# A helical minibinder on a pyridoxamine 5'-phosphate oxidase domain

The surface covered by this binder is built from strands that present aromatic and aliphatic side chains, together with loops that mix prolines and other nonpolar residues with charged and polar groups. It belongs to a pyridoxamine 5'-phosphate oxidase N-terminal domain-containing protein from Micromonosporaceae.

Target sequence: MTDEITVQARALLAANRYAVIGTATPGGAPWVSPLYVVVPDLDTVLWLSRPTSRHSELIAANDRIAVTVFDSTVPMGGATAFYALATAGLCPDADLPGLLATFSAHSAAHGFPTWRLEQVTGDAPLRLYRAAITEAWLLPAEDGPERRIPLRPGV

The binder is an 82-residue miniprotein that meets this surface mainly through helices 1 and 4.

Starting sequence: MTERERVANWMISEAREMLEEVEKGGSPKDIEDVKFMLEIIEAFKNGEDTSEMIKELRGSVEDPEVKQLARIFAFIIWLFYI

Computed backbone of the complex, before any changes:
Amino acid sequence: MTDEITVQARALLAANRYAVIGTATPGGAPWVSPLYVVVPDLDTVLWLSRPTSRHSELIAANDRIAVTVFDSTVPMGGATAFYALATAGLCPDADLPGLLATFSAHSAAHGFPTWRLEQVTGDAPLRLYRAAITEAWLLPAEDGPERRIPLRPGV
Amino acid sequence: MTERERVANWMISEAREMLEEVEKGGSPKDIEDVKFMLEIIEAFKNGEDTSEMIKELRGSVEDPEVKQLARIFAFIIWLFYI
């Protein structure tokens, strides 16, 4: 059961490369952004953004975010949904080469551009962001359990 | 300098490097495509809509490296508005 839900979550994340990322001011005023993401494990969400984007400035002021992924094209009753709570920020310099390589490898597998380090550092406008997932769930389709099922980080 | 100008200037610098490469060893088509890329970036810099130009470029590019750069630029422009 738990392994089956993890398989479903990974399949959903593999098929749907855009996530909605929920951010908020320190006072709780919300914002949502549709972002191309890479989720290499159930631990980590990666994306590219300008540090001056609205969601990036919100993250700098309040690093707590929510993440959801779903396929909006399925018939009623067939939808599943991935949920995560995470803390987000710029990818630390020490981790950047490895995580950018991971981001690029997943992107290439889906026909998206690959990225070199020079394109996300220095004078380049974009940076790699990383969110560390603290809690995650899958909501199964209507023929499955009628609850959000917890996922274990890192799997 | 505005954020739009900063982003555009970086893309111009990257496109000009690509233009030098294709002028040395690329086809006339590759040169044409990179020059069109520069036109798109200038339109973006000026606050003009680039969507039809990007669509035209995407349908035209053939060289893998030029195609990759074109896709990166379209993505950067899209991210500017997100």

All structures and binding outcomes described here come from computational prediction, not from measurement. Each candidate carries one substitution in the binder and is compared with the parent, meaning the best design up to that point. A substitution is carried forward only when its candidate becomes the parent.

## Helices 1 and 4 against the target's loops

The first candidate, R6P, replaces a helix 1 arginine that only grazes the target's Asp123, Ala124 and Pro125. Predicted affinity falls. The proline makes no lasting contact, and the binder's Glu3 loses its hydrogen bond and packing with target Thr52. Proline lacks the backbone NH that a helix uses for hydrogen bonding, so it may alter how helix 1 sits on the target.

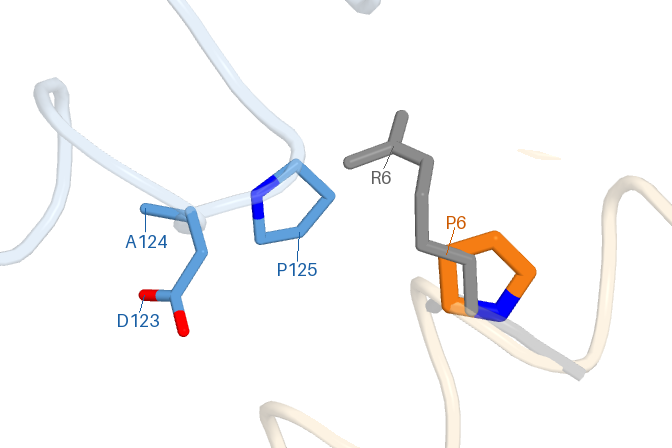
R6P beside target Asp123, Ala124 and Pro125, with the old side chain in gray, the new one in orange and target residues in blue. Only one of the repeated predictions is pictured each time, with dashes for its possible hydrogen bonds; the text follows the consensus of the predictions, so the two can differ.

E3R reverses a charge near the start of helix 1, where Glu3 forms a salt bridge with the target's Arg50 and both touches and hydrogen-bonds to Thr52. The substitution is predicted to be severely damaging. The new arginine lies against Thr52, bonds to its backbone and pairs with target Glu57, but it also brings positive charge close to Arg50. The new ion pair apparently cannot make up for the lost one.

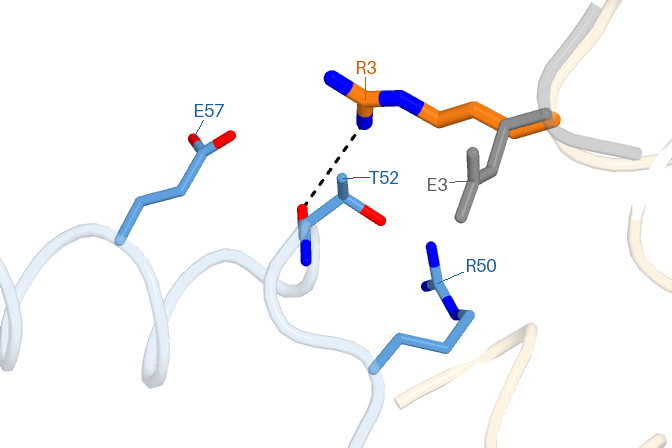
E3R with target Arg50, Thr52 and Glu57.

On helix 4, Ile72 rests against the target's Pro113 and Trp115, and I72L exchanges it for its isomer. This is expected to reduce affinity. Leucine keeps Trp115 but loses Pro113, while binder Trp10 parts from target Asp123 and binder Ile76 from target Leu126. With size and hydrophobicity nearly unchanged, side-chain shape is the likely cause.

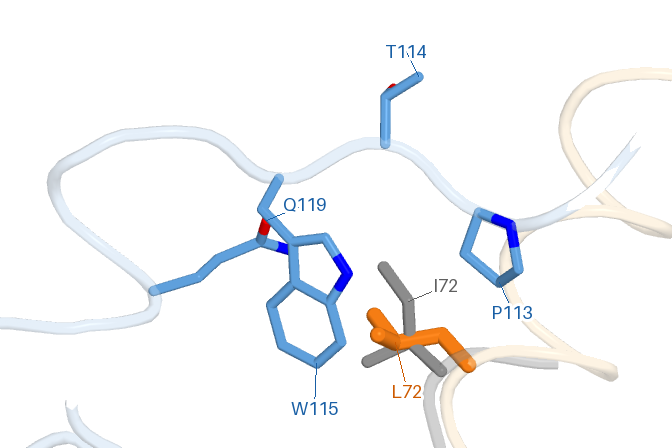
I72L with target Pro113, Thr114, Trp115 and Gln119.

R6W puts a large indole where the binder's Arg6 skims the target loop from Asp123 to Pro125. Predicted affinity falls sharply. The tryptophan lies along that stretch and hydrogen-bonds to the Asp123 backbone. Elsewhere, binder Glu3 gains packing against target Arg50, and binder Ile82 leaves target Pro34. These contacts do not explain so large a loss.

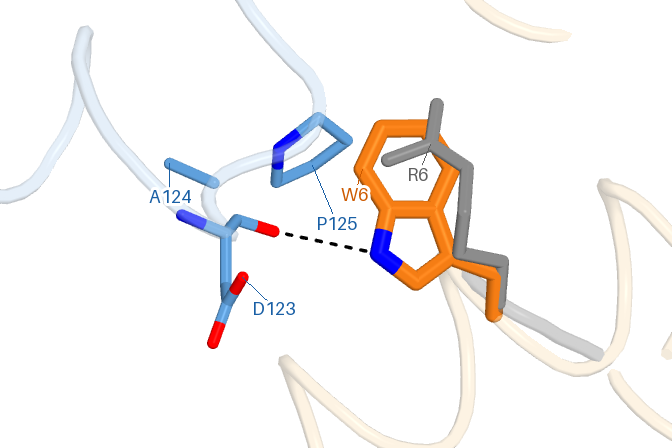
R6W beside target Asp123, Ala124 and Pro125.

A turn further along helix 1, Trp10 spreads across the target's Gln119, Asp123, Ala124 and Pro125. Its replacement by glutamine, W10Q, is expected to reduce affinity greatly. Glutamine bonds to the Asp123 backbone but packs only against Pro125. Binder Ile76 loses target Leu126, although binder Glu3 and Leu79 gain packing with target Arg50 and Leu48, respectively. A hydrogen bond seems a poor exchange for the broad face of the indole.

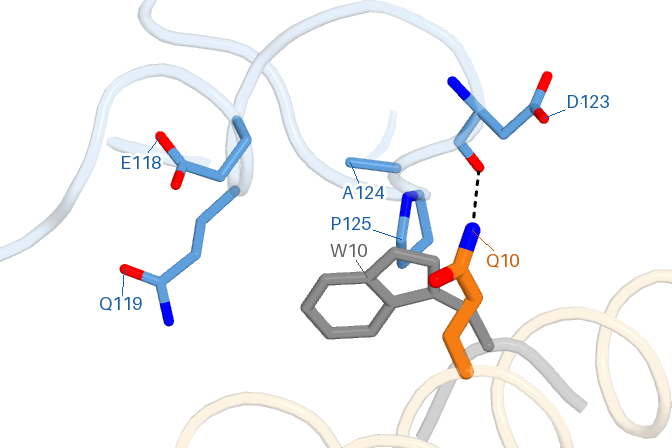
W10Q with target Glu118, Gln119, Asp123, Ala124 and Pro125.

E3T places a short, neutral residue where the binder's glutamate engages target Arg50 and Thr52. The result is a steep fall in predicted affinity. Threonine touches Arg50, but the salt bridge and the Thr52 contacts are gone. Since no positive charge is introduced, losing the glutamate's interactions appears sufficient to do the harm.

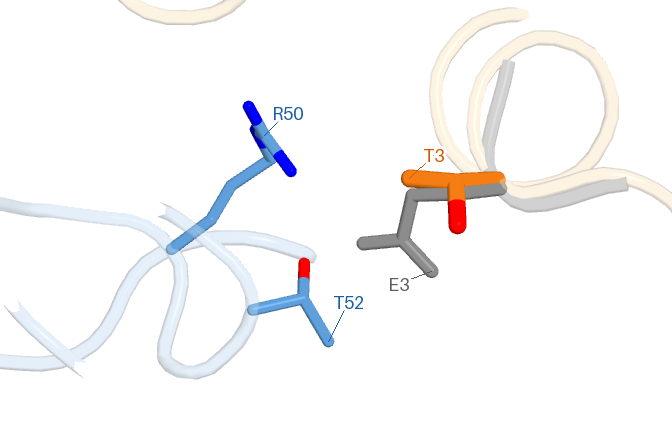
E3T with target Arg50 and Thr52.

## The rim of the site and the binder surface beyond it

Near the end of helix 4, Phe80 leans on the target's Arg50 and hydrogen-bonds to it through its own backbone. F80I is predicted to be damaging. Isoleucine preserves both kinds of contact, and binder Phe75 gains target Leu126, so the contacts alone offer no explanation. A flat phenyl ring may suit arginine's planar, charged group better than a branched aliphatic chain does.

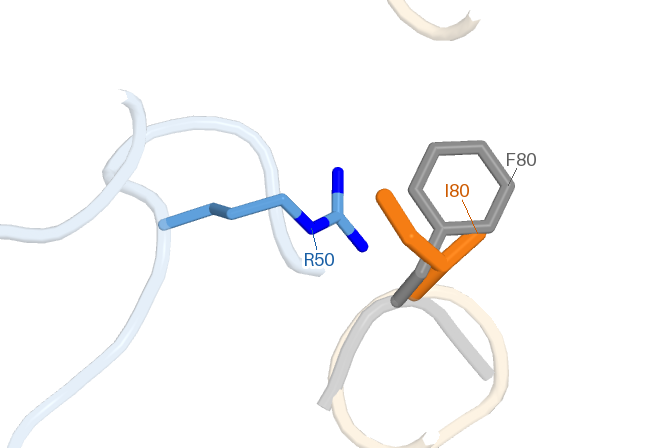
F80I beside target Arg50.

S13G removes the side chain of Ser13, a helix 1 residue with no persistent target contact. The substitution is predicted to be tolerated, and the parent stays as it is. Glycine makes no contact either, and its usual cost to helix stability is not evident in this outcome.

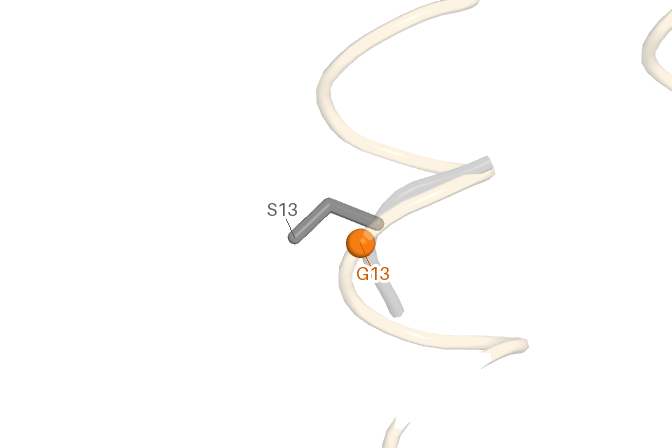
S13G, with no target residue near enough to draw.

I72V shortens the binder side chain that meets target Pro113 and Trp115 by one carbon. Predicted affinity drops. Valine holds Trp115 alone, and binder Ile82 loses target Pro34, although binder Gln68 gains packing with target Thr114 and binder Ile76 with Trp115. Both leucine and valine give up Pro113, which suggests that this site needs isoleucine's combination of length and branching near the backbone.

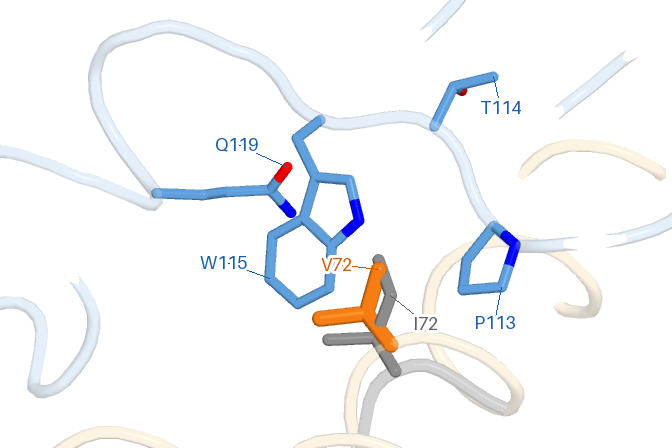
I72V with target Pro113, Thr114, Trp115 and Gln119.

With E3K, lysine takes the place of the binder glutamate that pairs with target Arg50 and bonds to Thr52. A large reduction in affinity is expected. Only packing against Thr52 survives. Arginine, threonine and lysine all forfeit the salt bridge to Arg50, making it the most plausible common cause.

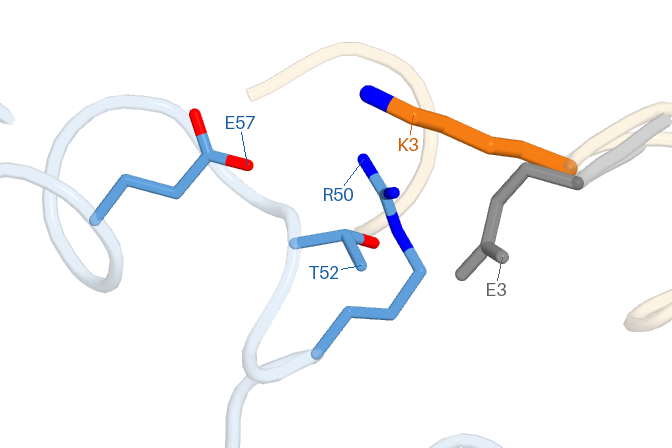
E3K with target Arg50, Thr52 and Glu57.

S27D adds a negative charge to a binder loop, at a serine that does not engage the target. Predicted affinity is essentially unchanged, and the substitution is not kept. Aspartate also stays clear of the target, presumably too far away for its charge to matter.

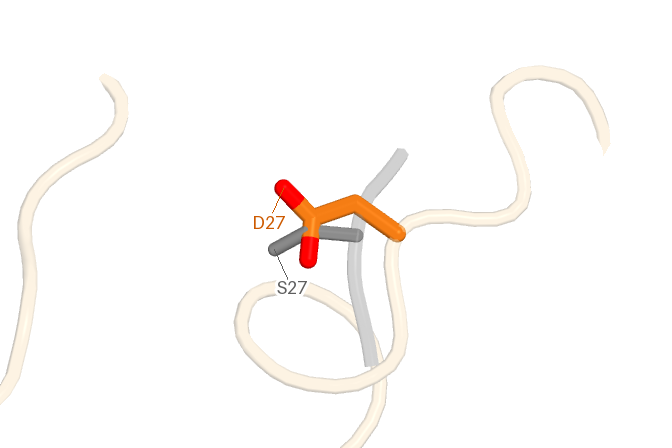
S27D, with no target residue near enough to draw.

F80H substitutes a smaller, more polar ring for the binder phenylalanine lying against target Arg50. This candidate is expected to have reduced affinity. The backbone hydrogen bond persists, but histidine does not pack against the arginine, and binder Phe75 trades target Tyr36 for Leu126. Taken with F80I, this points to a preference for a ring that is both aromatic and nonpolar.

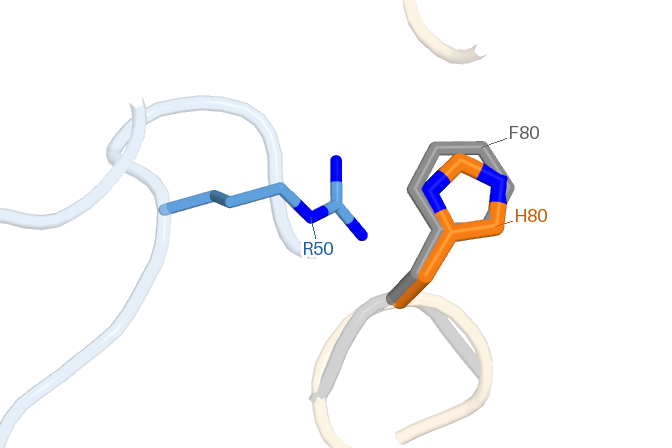
F80H beside target Arg50.

## Helix 1 over the target's Pro125

The binder's Val7 touches target Pro125, and V7I enlarges it by one carbon. The change is predicted to be tolerated, without a gain that would displace the parent. Isoleucine keeps the contact, while binder Ile76 also reaches Pro125 and binder Glu3 packs against target Arg50. Either branched side chain seems adequate here.

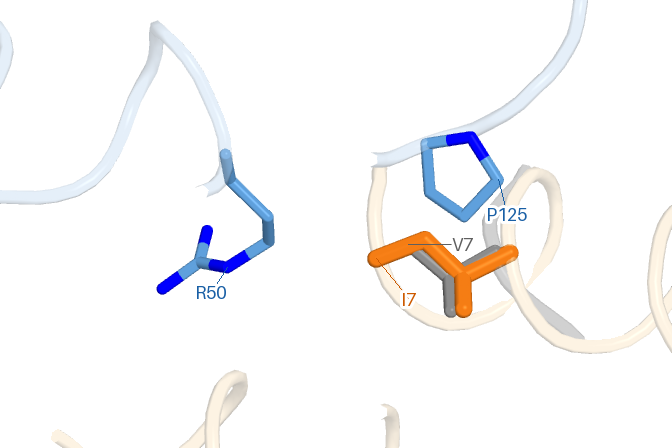
V7I with target Arg50 and Pro125.

W10E introduces an acid in place of the binder indole that covers target Gln119 and Asp123 through Pro125. It is predicted to be highly damaging. Glutamate retains only Pro125, and binder Phe75 and Ile76 lose target Leu48 and Leu126, respectively. Because neutral glutamine also fares very poorly, lost aromatic surface is a likelier cause than the added charge.

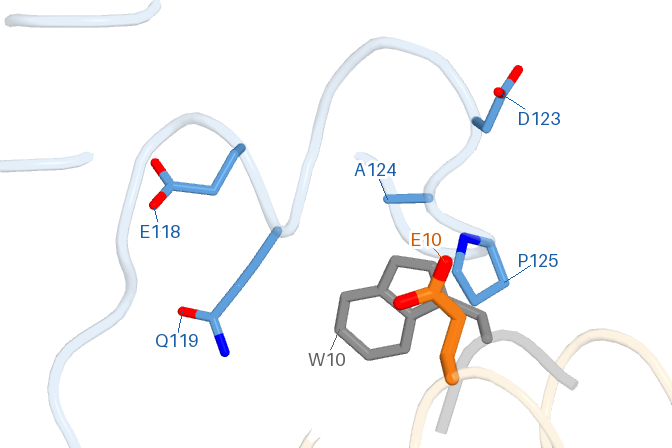
W10E with target Glu118, Gln119, Asp123, Ala124 and Pro125.

## Helix 4 along the target's Pro113, Thr114 and Leu126

Gln68 of helix 4 contacts the target's Pro113 and hydrogen-bonds to Thr114. Q68N keeps the amide but shortens its tether. The substitution is expected to enhance affinity, and this candidate becomes the parent. Asparagine maintains those interactions and adds a hydrogen bond to the Thr114 backbone, while binder Phe75 gains target Leu126. The shorter chain probably positions the amide well against the loop, with less flexibility to lose on binding.

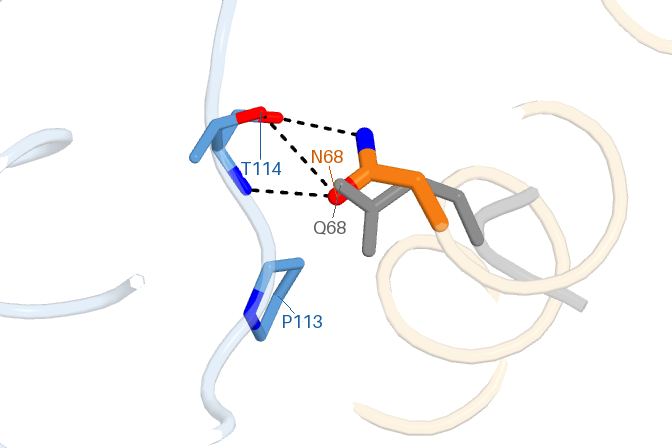
Q68N with target Pro113 and Thr114.

In this parent, binder Arg71 hydrogen-bonds to the backbone of target Gly111 and lies against Pro113. With R71Y, predicted affinity rises, so tyrosine is carried forward alongside Asn68. It keeps the Pro113 contact and gives up the bond to Gly111. The contacts do not by themselves account for the gain, though aromatic rings often pack favorably against proline.

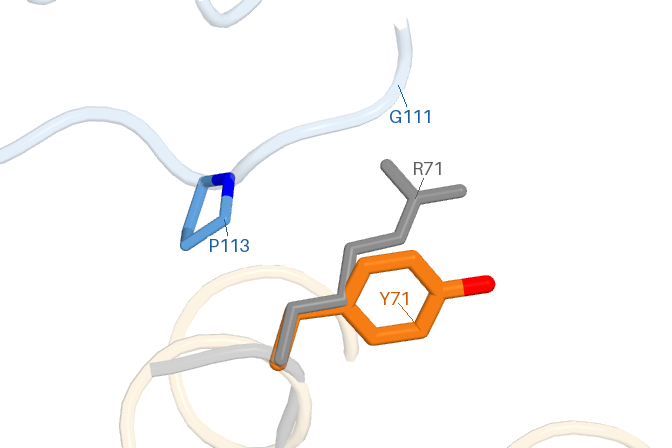
R71Y with target Gly111 and Pro113.

N68R sets a long, cationic side chain where the binder's asparagine touches target Pro113 and bonds to the side chain and backbone of Thr114. It is predicted to be damaging. Arginine keeps the backbone bond and reaches target Gln119, but leaves Pro113 and lies against the like-charged target Arg116. Binder Glu65 now pairs with Arg116, whereas binder Glu14 loses its salt bridge to that residue and its hydrogen bond to Gln119. Binder Ile76 also loses target Trp115. A poorer fit at Pro113 and Thr114, perhaps compounded by repulsion, is the likely cost.

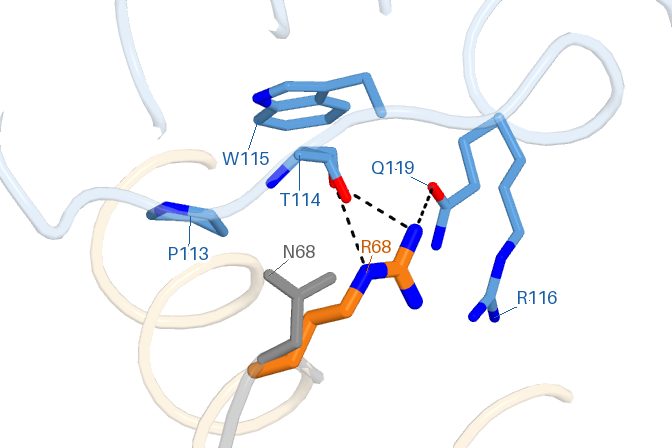
N68R with target Pro113, Thr114, Trp115, Arg116 and Gln119.

L79A trims a helix 4 leucine that contacts the target's Leu126 down to a methyl group. The substitution is predicted to be advantageous and joins Q68N and R71Y in the parent. Alanine still touches Leu126, and binder Ile76 now reaches target Pro125. Removing bulk may let the helix settle more comfortably against the surface.

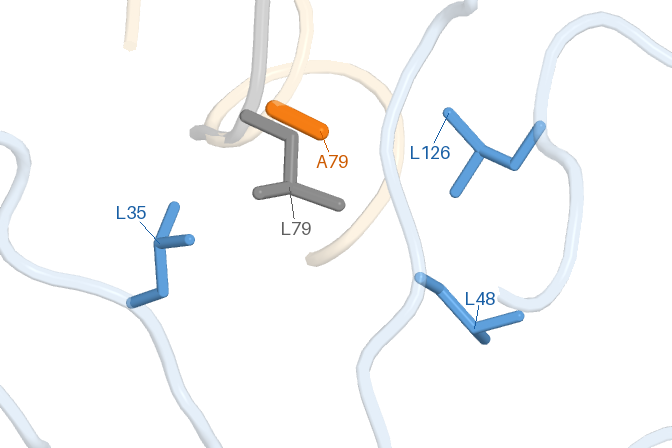
L79A with target Leu35, Leu48 and Leu126.

N68T offers a hydroxyl in place of the binder amide that engages target Pro113 and Thr114. Predicted affinity falls, and asparagine stays. Threonine only brushes those residues. In addition, binder Glu14 loses its bond to target Gln119, and binder Phe75 and Ile76 lose target Phe112 and Trp115, respectively. Threonine probably lacks the reach and geometry to reproduce asparagine's hydrogen bonds.

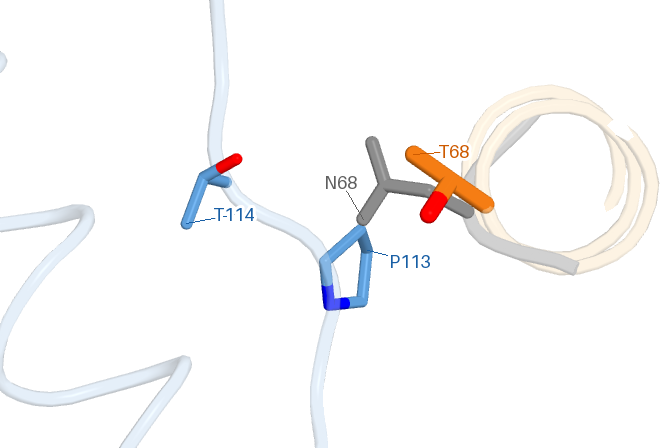
N68T with target Pro113 and Thr114.

## The interface as a whole

The best design combines Q68N, R71Y and L79A. Its predicted affinity is far higher than that of the starting design, and its interface is modelled with confidence.

Final sequence: MTERERVANWMISEAREMLEEVEKGGSPKDIEDVKFMLEIIEAFKNGEDTSEMIKELRGSVEDPEVKNLAYIFAFIIWAFYI

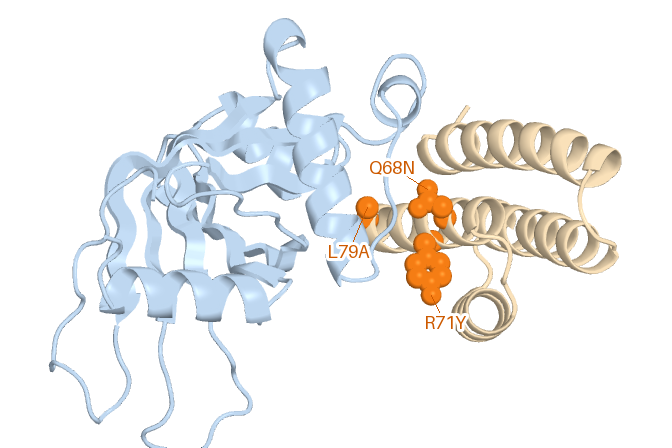
The final complex, with the target in pale blue, the binder in pale orange and the side chains that differ from the start as orange spheres.

On helix 1, the predictions strongly favor glutamate at position 3, facing target Arg50 and Thr52, and tryptophan at position 10, covering Gln119 and the loop around Pro125. Position 7 accepts valine or isoleucine, and binder Glu14 adds polar contacts with target Arg116 and Gln119.

On helix 4, they favor asparagine at 68 for target Thr114, tyrosine at 71 for Pro113, isoleucine at 72 spanning Pro113 and Trp115, a small alanine at 79 beside Leu126, and phenylalanine at 80 against Arg50. Binder Phe75 sits among target Tyr36, Leu48, Phe112, Trp115 and Leu126, and binder Ile76, Trp78 and Ile82 extend the nonpolar contact, although no candidate varies these positions.

The predictions argue against removing the acid at binder position 3, placing proline or tryptophan at 6, or exchanging the indole at 10 for a smaller polar group. They also disfavor arginine or threonine at 68, isoleucine or histidine at 80, and even the conservative leucine or valine at 72.